The target is a Sigma-70 family RNA polymerase sigma factor from Eubacteriales.

Target sequence: MENTLCDRSCFNREAALDRMRQVMCNELTDWQREVLQAVYFEGKTQAELANEYGKNRSTICRTLRRAEDRLRRFLKY

Starting nanobody, numbered sequentially: EVQLVESGGGVVQPGGSLRLSCVASRISVRDDPMAWYRQTPGNQRDWLATIYDEDKLKYADSVKGRFTVSRDNAKNTVYLQMNSLRPEDTALYYCRDEDYDYWGQGTLVTVSS

Modelled complex:
Amino acid sequence: MENTLCDRSCFNREAALDRMRQVMCNELTDWQREVLQAVYFEGKTQAELANEYGKNRSTICRTLRRAEDRLRRFLKY
Amino acid sequence: EVQLVESGGGVVQPGGSLRLSCVASRISVRDDPMAWYRQTPGNQRDWLATIYDEDKLKYADSVKGRFTVSRDNAKNTVYLQMNSLRPEDTALYYCRDEDYDYWGQGTLVTVSS
């Protein structure tokens, strides 16, 4: 009965999440990871983050784009 | 293209001080978070300090209280003031642009009696 909670699609999703975490930790700079985490996982706007770090909004946008490009490259969609 | 040039390394006795400089080209040290790392042979590079802004600085526990990161935006230069140096601080010191992910060539610090 309880085995219905563990199927291959659940395992595949867990492996994909682990791979993303690995790339975030290993292939992003600390700054790139901070920006990506703040925007995608903490729901901060780019303007809020720019104010927090004393940066221009365009700097945050550039950093986020670089983090996304690096994730895309290493995750191999 | 981005260039980072570290300088100020040398030989110093334990308990001594050094000030490292990192002069940047083609980026602004005001705009980009700048960090210092060090590396000993056979080991990965260890993070030491990052400056995001004058009010937003982060330090590794191993150097907190002894090392101070700062910048001079007019000279486009980042500094690492190292005080109370110990033999284990002997390493090649690198500056890094945390957004562009570029590294300098490093400057060698040797702490030896």
């Amino acid at each position: 009965m309880e085995n219905t909670l563990c199927d291959r699609s659940c395992f595949n999703r867990e492996a994909a999440l682990d791979r993303m975490r690995q790339v975030m930790c290993n292939e992003l700079t600390d700054w790139q990871r901070e920006v990506l985490q703040a925007v995608y996982f903490e729901g901060k706007t780019q303007a809020e983050l720019a104010n927090e770090y004393g940066k221009n909004r365009s700097t945050i946008c550039r950093t986020l784009r670089r983090a996304e490009d690096r994730l895309r490259r290493f995750l191999k969609y | 293209e981005v260039q980072l040039v570290e300088s100020g390394g040398g030989v110093v006795q334990p308990g001594g001080s050094l000030r490292l400089s990192c002069v940047a080209s083609r980026i602004s040290v005001r705009d980009d978070p700048m960090a210092w790392y060090r590396q000993t042979p056979g080991n990965q590079r260890d993070w030491l300090a990052t400056i995001y802004d004058e009010d937003k600085l982060k330090y590794a526990d191993s150097v907190k209280g002894r090392f101070t990161v700062s910048r001079d935006n007019a000279k486009n230069t980042v500094y690492l003031q190292m005080n109370s140096l110990r033999p284990e601080d002997t390493a090649l010191y690198y500056c890094r642009d945390e957004d562009y992910d570029y590294w300098g060539q490093g400057t060698l610090v040797t702490v030896s009696s």

All structures and binding effects described here were computed, and none was measured in an experiment.

The first design combined D32N in CDR1 with D101Y in CDR3, and its predicted effect was strongly negative. Binder Asp32 had formed a salt bridge with target Arg62, while binder Asp101 had paired with target Arg70 and rested against Thr29. Neutralizing both acids may have cost too much attraction, but the variant could not be placed reliably. The starting sequence remained the working design.

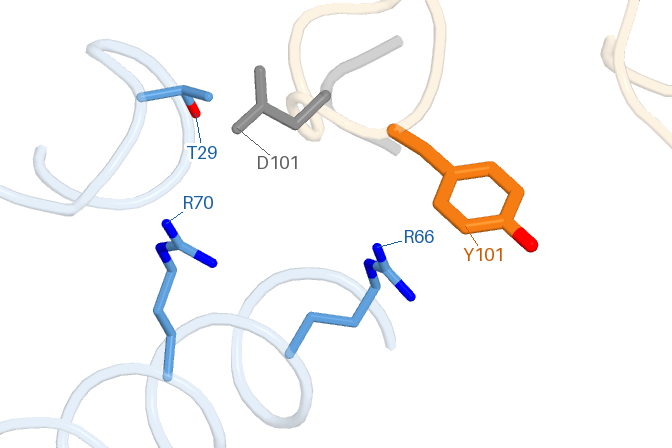
D101Y is shown with the old side chain gray, the new one orange, and target Thr29, Arg66 and Arg70 blue. The close-ups each come from a single predicted structure, whose polar contacts are dashed; the description keeps to bonds found in a majority of the models.

Pairing D31L in CDR1 with D101S was also far inferior by the score. Binder Asp31 had hydrogen-bonded through its backbone to target Lys55, which leucine could do in principle, but serine could not replace the salt bridge to target Arg70. With no dependable model of the complex, neither change could be singled out.

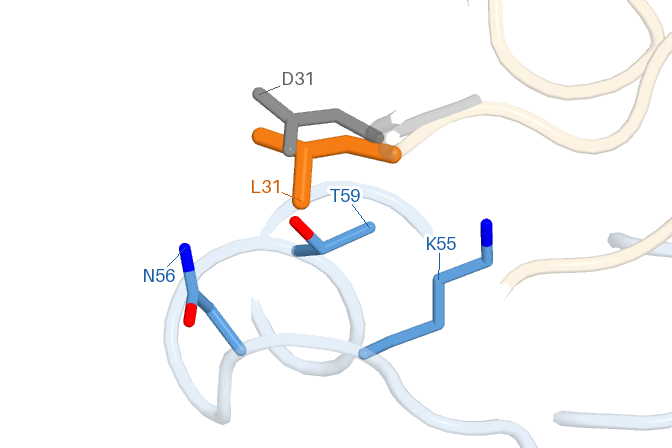
D31L is overlaid on the earlier pose beside target Lys55, Asn56 and Thr59.

K56R in CDR2 was expected to hurt. Binder Lys56 had paired with target Glu52 and lain against target Tyr53. Arginine kept the charge, so its broader tip may have fitted less well, though its placement was uncertain.

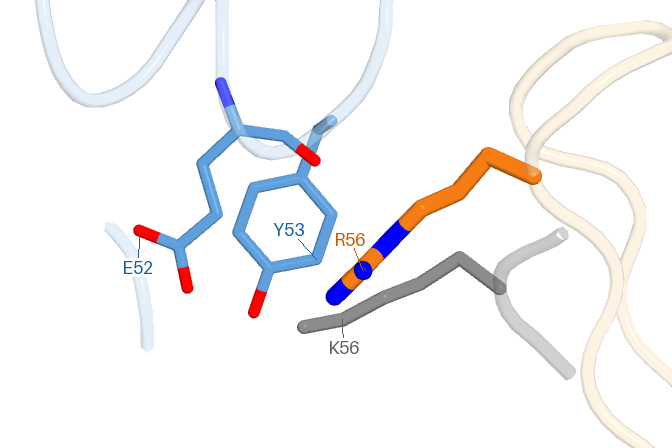
K56R is shown with target Glu52 and Tyr53.

D53S in CDR2 together with E98Q in CDR3 had a positive predicted effect. Binder residue 53 only grazed target Tyr53 and Gly54, before and after. Binder Glu98 had hydrogen-bonded to the backbone of target Asp30, at the price of bringing like charges together. Neutral Gln98 kept that bond and its own backbone bond to target Thr29, while gaining packing against target Trp31 and a hydrogen bond to that residue's backbone. Trading repulsion for an amide that can donate hydrogen bonds is a plausible explanation, although the changes were not tested separately. This became the working design.

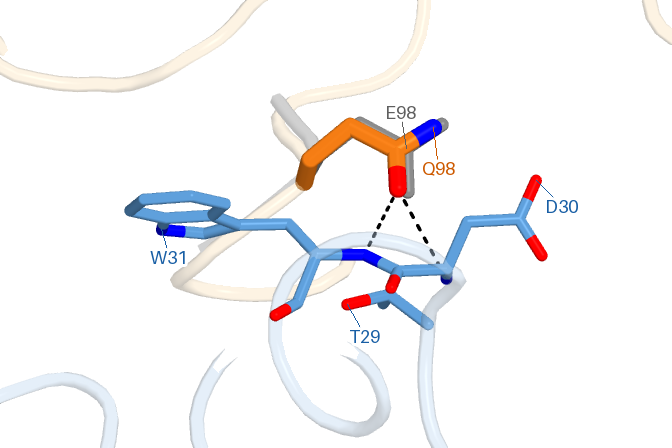
E98Q is shown with target Thr29, Asp30 and Trp31.

The next design added L57R in CDR2 and D101Y, and was superior by the score. Binder residue 57 made no lasting target contact in either form. Binder Tyr101 gave up the salt bridge but lay against target Thr29, Gln32 and Arg70 and hydrogen-bonded to Gln32, suggesting that a polar aromatic suited this patch. Binder Tyr52 gained a hydrogen bond to target Glu34, and binder Ser53 bonded to the backbone of target Tyr53 and settled against Gly54. Losses included the salt bridge from binder Lys56 to target Glu52. D101Y had fared poorly alongside D32N, so the accompanying sequence evidently mattered. Both changes were carried forward.

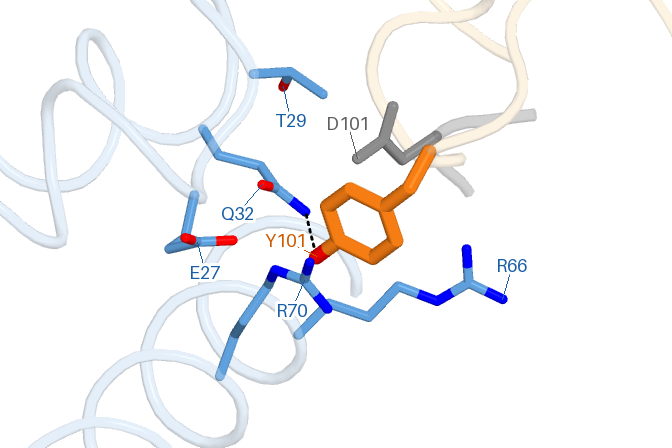
D101Y is shown among target Glu27, Thr29, Gln32, Arg66 and Arg70.

S53A with D99V in CDR3 was predicted to be very harmful. Alanine removed the hydroxyl that had bonded to the target backbone. Valine removed the carboxylate that had paired with target Arg62 and hydrogen-bonded to Thr63. No trustworthy arrangement emerged to show which mattered more, and both were dropped.

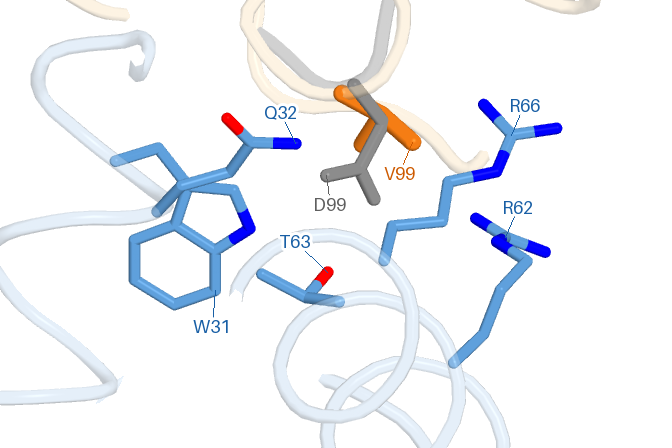
D99V is overlaid on the earlier pose with target Trp31, Gln32, Arg62, Thr63 and Arg66.

D31Y alone was expected to hurt badly. Binder Asp31 had contacted target Lys55 through its backbone, so that bond did not explain the result. The ring may have been too bulky, but the model was too uncertain to tell.

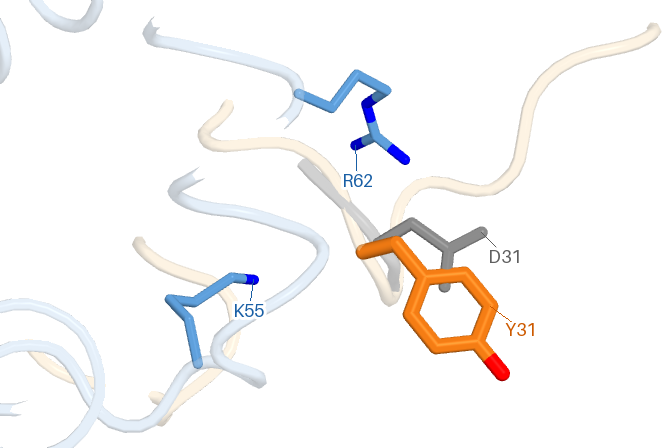
D31Y is superimposed on the earlier pose near target Lys55 and Arg62.

For R96T with Q98I, both in CDR3, the predicted effect was strongly negative. Binder Arg96 had only brushed target Thr29, whereas the side chain of binder Gln98 had bonded to the backbone of target Asp30 and Trp31. Isoleucine cannot make those bonds, which may partly explain why no convincing complex was found.

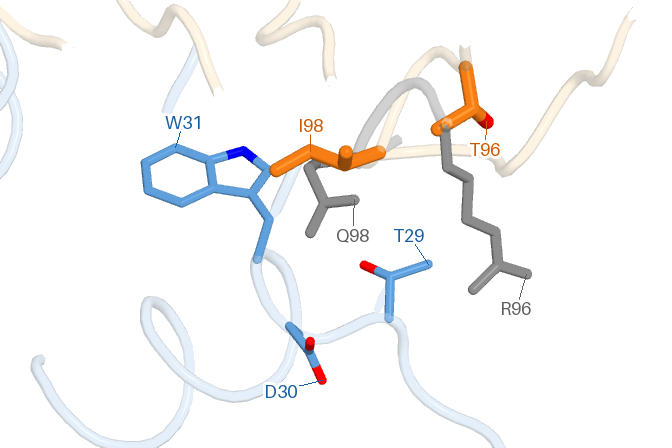
Q98I and R96T are shown with target Thr29, Asp30 and Trp31.

R96K by itself was far inferior to the working design by the score. The charge was preserved, yet the binder could not be positioned with confidence. Arginine's faint contact with target Thr29 did not account for this; perhaps it supported the shape of CDR3.

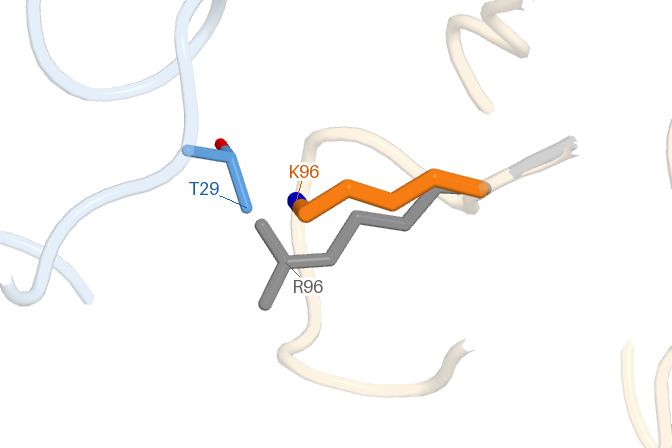
R96K is overlaid on the earlier pose next to target Thr29.

D31E with D99A was predicted to be harmless, with no clear gain. Binder Glu31 retained both the negative charge and the backbone bond to target Lys55. Binder Ala99 lost the bonds to target Arg62 and Thr63 and merely skimmed Gln32 and Arg66, while binder framework Tyr37 came to rest against target Asp30. The acid at 99 thus looked dispensable here, hinting that the trouble with S53A and D99V lay in the lost serine or in valine's branched shape. The working design stayed as it was.

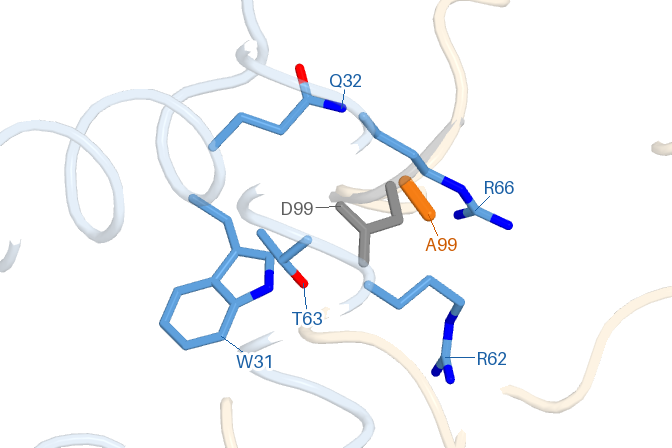
D99A is shown with target Trp31, Gln32, Arg62, Thr63 and Arg66.

Q98S had a large negative predicted effect. Serine kept the backbone bond to target Thr29 and still touched Trp31, but was apparently too short to bond to the backbone of target Asp30 and Trp31. Binder Tyr101 also lost its packing against target Gln32. New bonds from binder Asp99 to target Gln32 and Arg66 did not compensate.

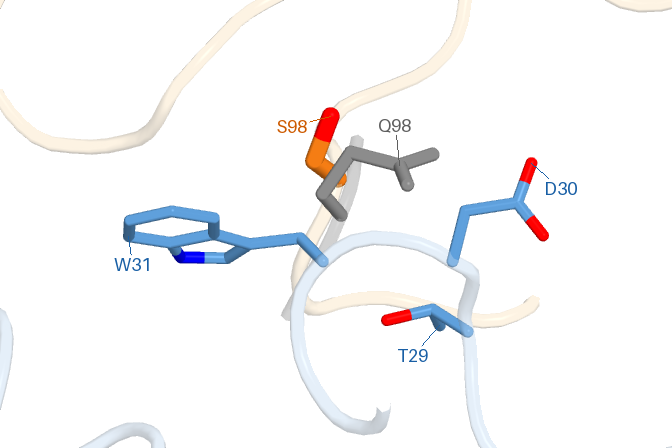
Q98S is shown beside target Thr29, Asp30 and Trp31.

P33V in CDR1 was predicted to be helpful. Both proline and valine sat against target Trp31, and the variant actually lost the salt bridges from binder Asp32 and Asp99 to target Arg62, along with Asp99's bond to target Thr63. The contacts therefore did not explain the gain, though valine may have fitted the indole better or relaxed the loop. P33V joined the working design.

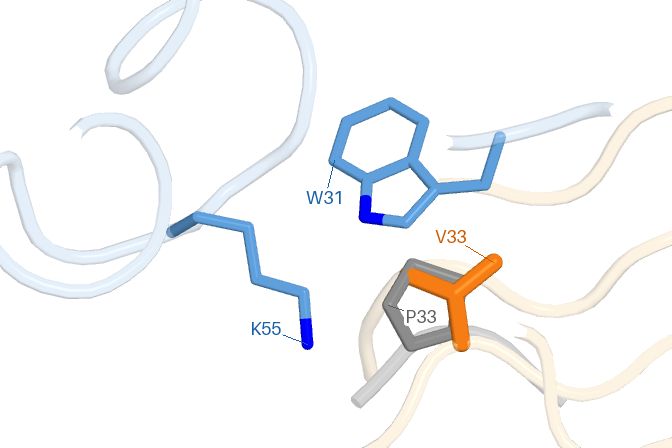
P33V is shown with target Trp31 and Lys55.

Combining Y52R in CDR2 with R96F was expected to hurt severely. Binder Tyr52 had nestled against target Trp31 and Tyr53, hydrogen-bonded to Glu34 and made a backbone bond to Lys55. This design removed both that ring and the arginine that even lysine had failed to replace, and it yielded no reliable binding geometry.

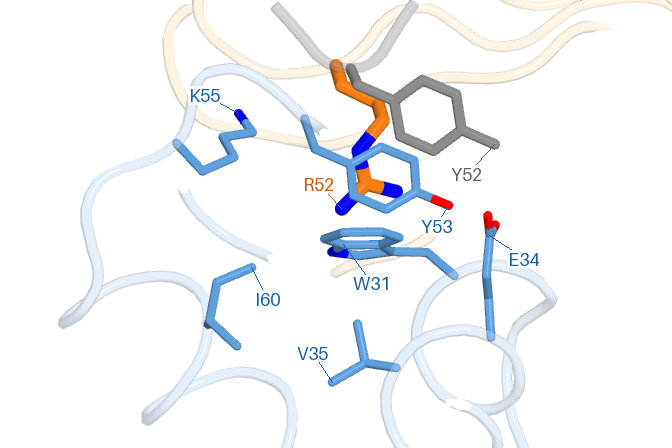
Y52R is overlaid on the earlier pose among target Trp31, Glu34, Val35, Tyr53, Lys55 and Ile60.

Y52E on its own was far inferior by the score. Its placement was unresolved, but glutamate would remove the aromatic packing and could put a negative charge near target Glu34.

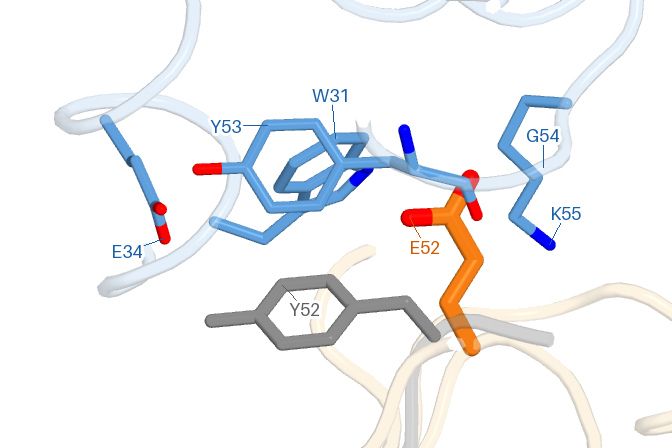
Y52E is superimposed on the earlier pose with target Trp31, Glu34, Tyr53, Gly54 and Lys55.

Y52R with Y100Q in CDR3 was predicted to be very harmful. The binder adopted a different pose, with its Arg52 against target Gly54. Binder Tyr100 had only grazed target Thr29, and Gln100 found no steady partner. Although Y100Q may have contributed, every replacement of binder Tyr52 was consistent with a need for the ring that neither charge could meet.

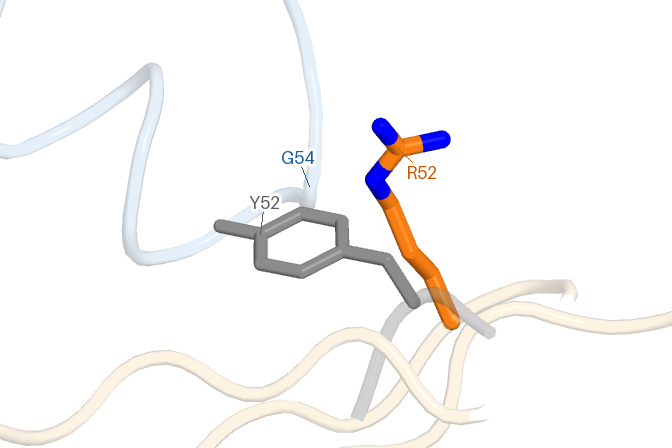
Y52R is shown near target Gly54, with the old binder laid onto the new pose.

The predicted effect of Q98M was negative. Methionine lay against target Thr29, Asp30 and Trp31 and kept the backbone bond to Thr29, but lacked glutamine's side-chain hydrogen bonds. Binder Tyr52 and Lys58 also lost their hydrogen bonds to target Glu34 and Tyr53, respectively. The bonds to target Arg62 and Thr63 returned without making up the difference. Methionine cost less than serine had, albeit in a different background, suggesting that both reach and the amide mattered. Gln98 was retained.

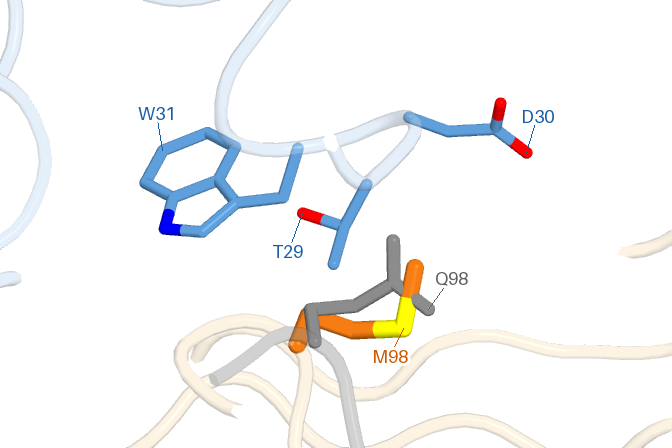
Q98M is shown with target Thr29, Asp30 and Trp31.

The best design overall carried P33V, D53S, L57R, E98Q and D101Y. It was far superior to the start by the score, and its interface was modelled with moderate confidence.

Final sequence: EVQLVESGGGVVQPGGSLRLSCVASRISVRDDVMAWYRQTPGNQRDWLATIYSEDKRKYADSVKGRFTVSRDNAKNTVYLQMNSLRPEDTALYYCRDQDYYYWGQGTLVTVSS

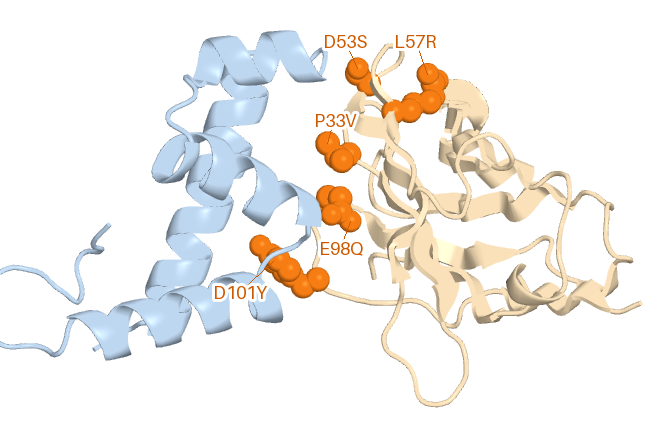
The whole final complex is shown with the target pale blue, the binder pale orange and the side chains that differ from the start as orange spheres.

For this target, the predictions favored a binder built around target Thr29 to Glu34 and Tyr53 to Lys55. The best-supported choices were glutamine at binder position 98, bonding to the target backbone without repelling Asp30; tyrosine at 52, meeting target Trp31, Tyr53 and Glu34; and valine at 33, against target Trp31. Binder Tyr101 and Ser53 added packing and hydrogen bonds, though each arrived with another change. Binder Tyr37 and Lys58 complemented target Asp30 and Glu34, respectively.

The predictions also favored keeping binder Arg96, Lys56 and an acid at 31, and even conservative swaps at 96 and 56 were unfavorable. They argued against a charge at binder position 52, a bulky ring at 31, and a short or hydrophobic side chain at 98. Salt bridges to target Arg62 and Arg70 appeared expendable in the improved designs, where packing and hydrogen bonding around target Trp31 seemed to matter more.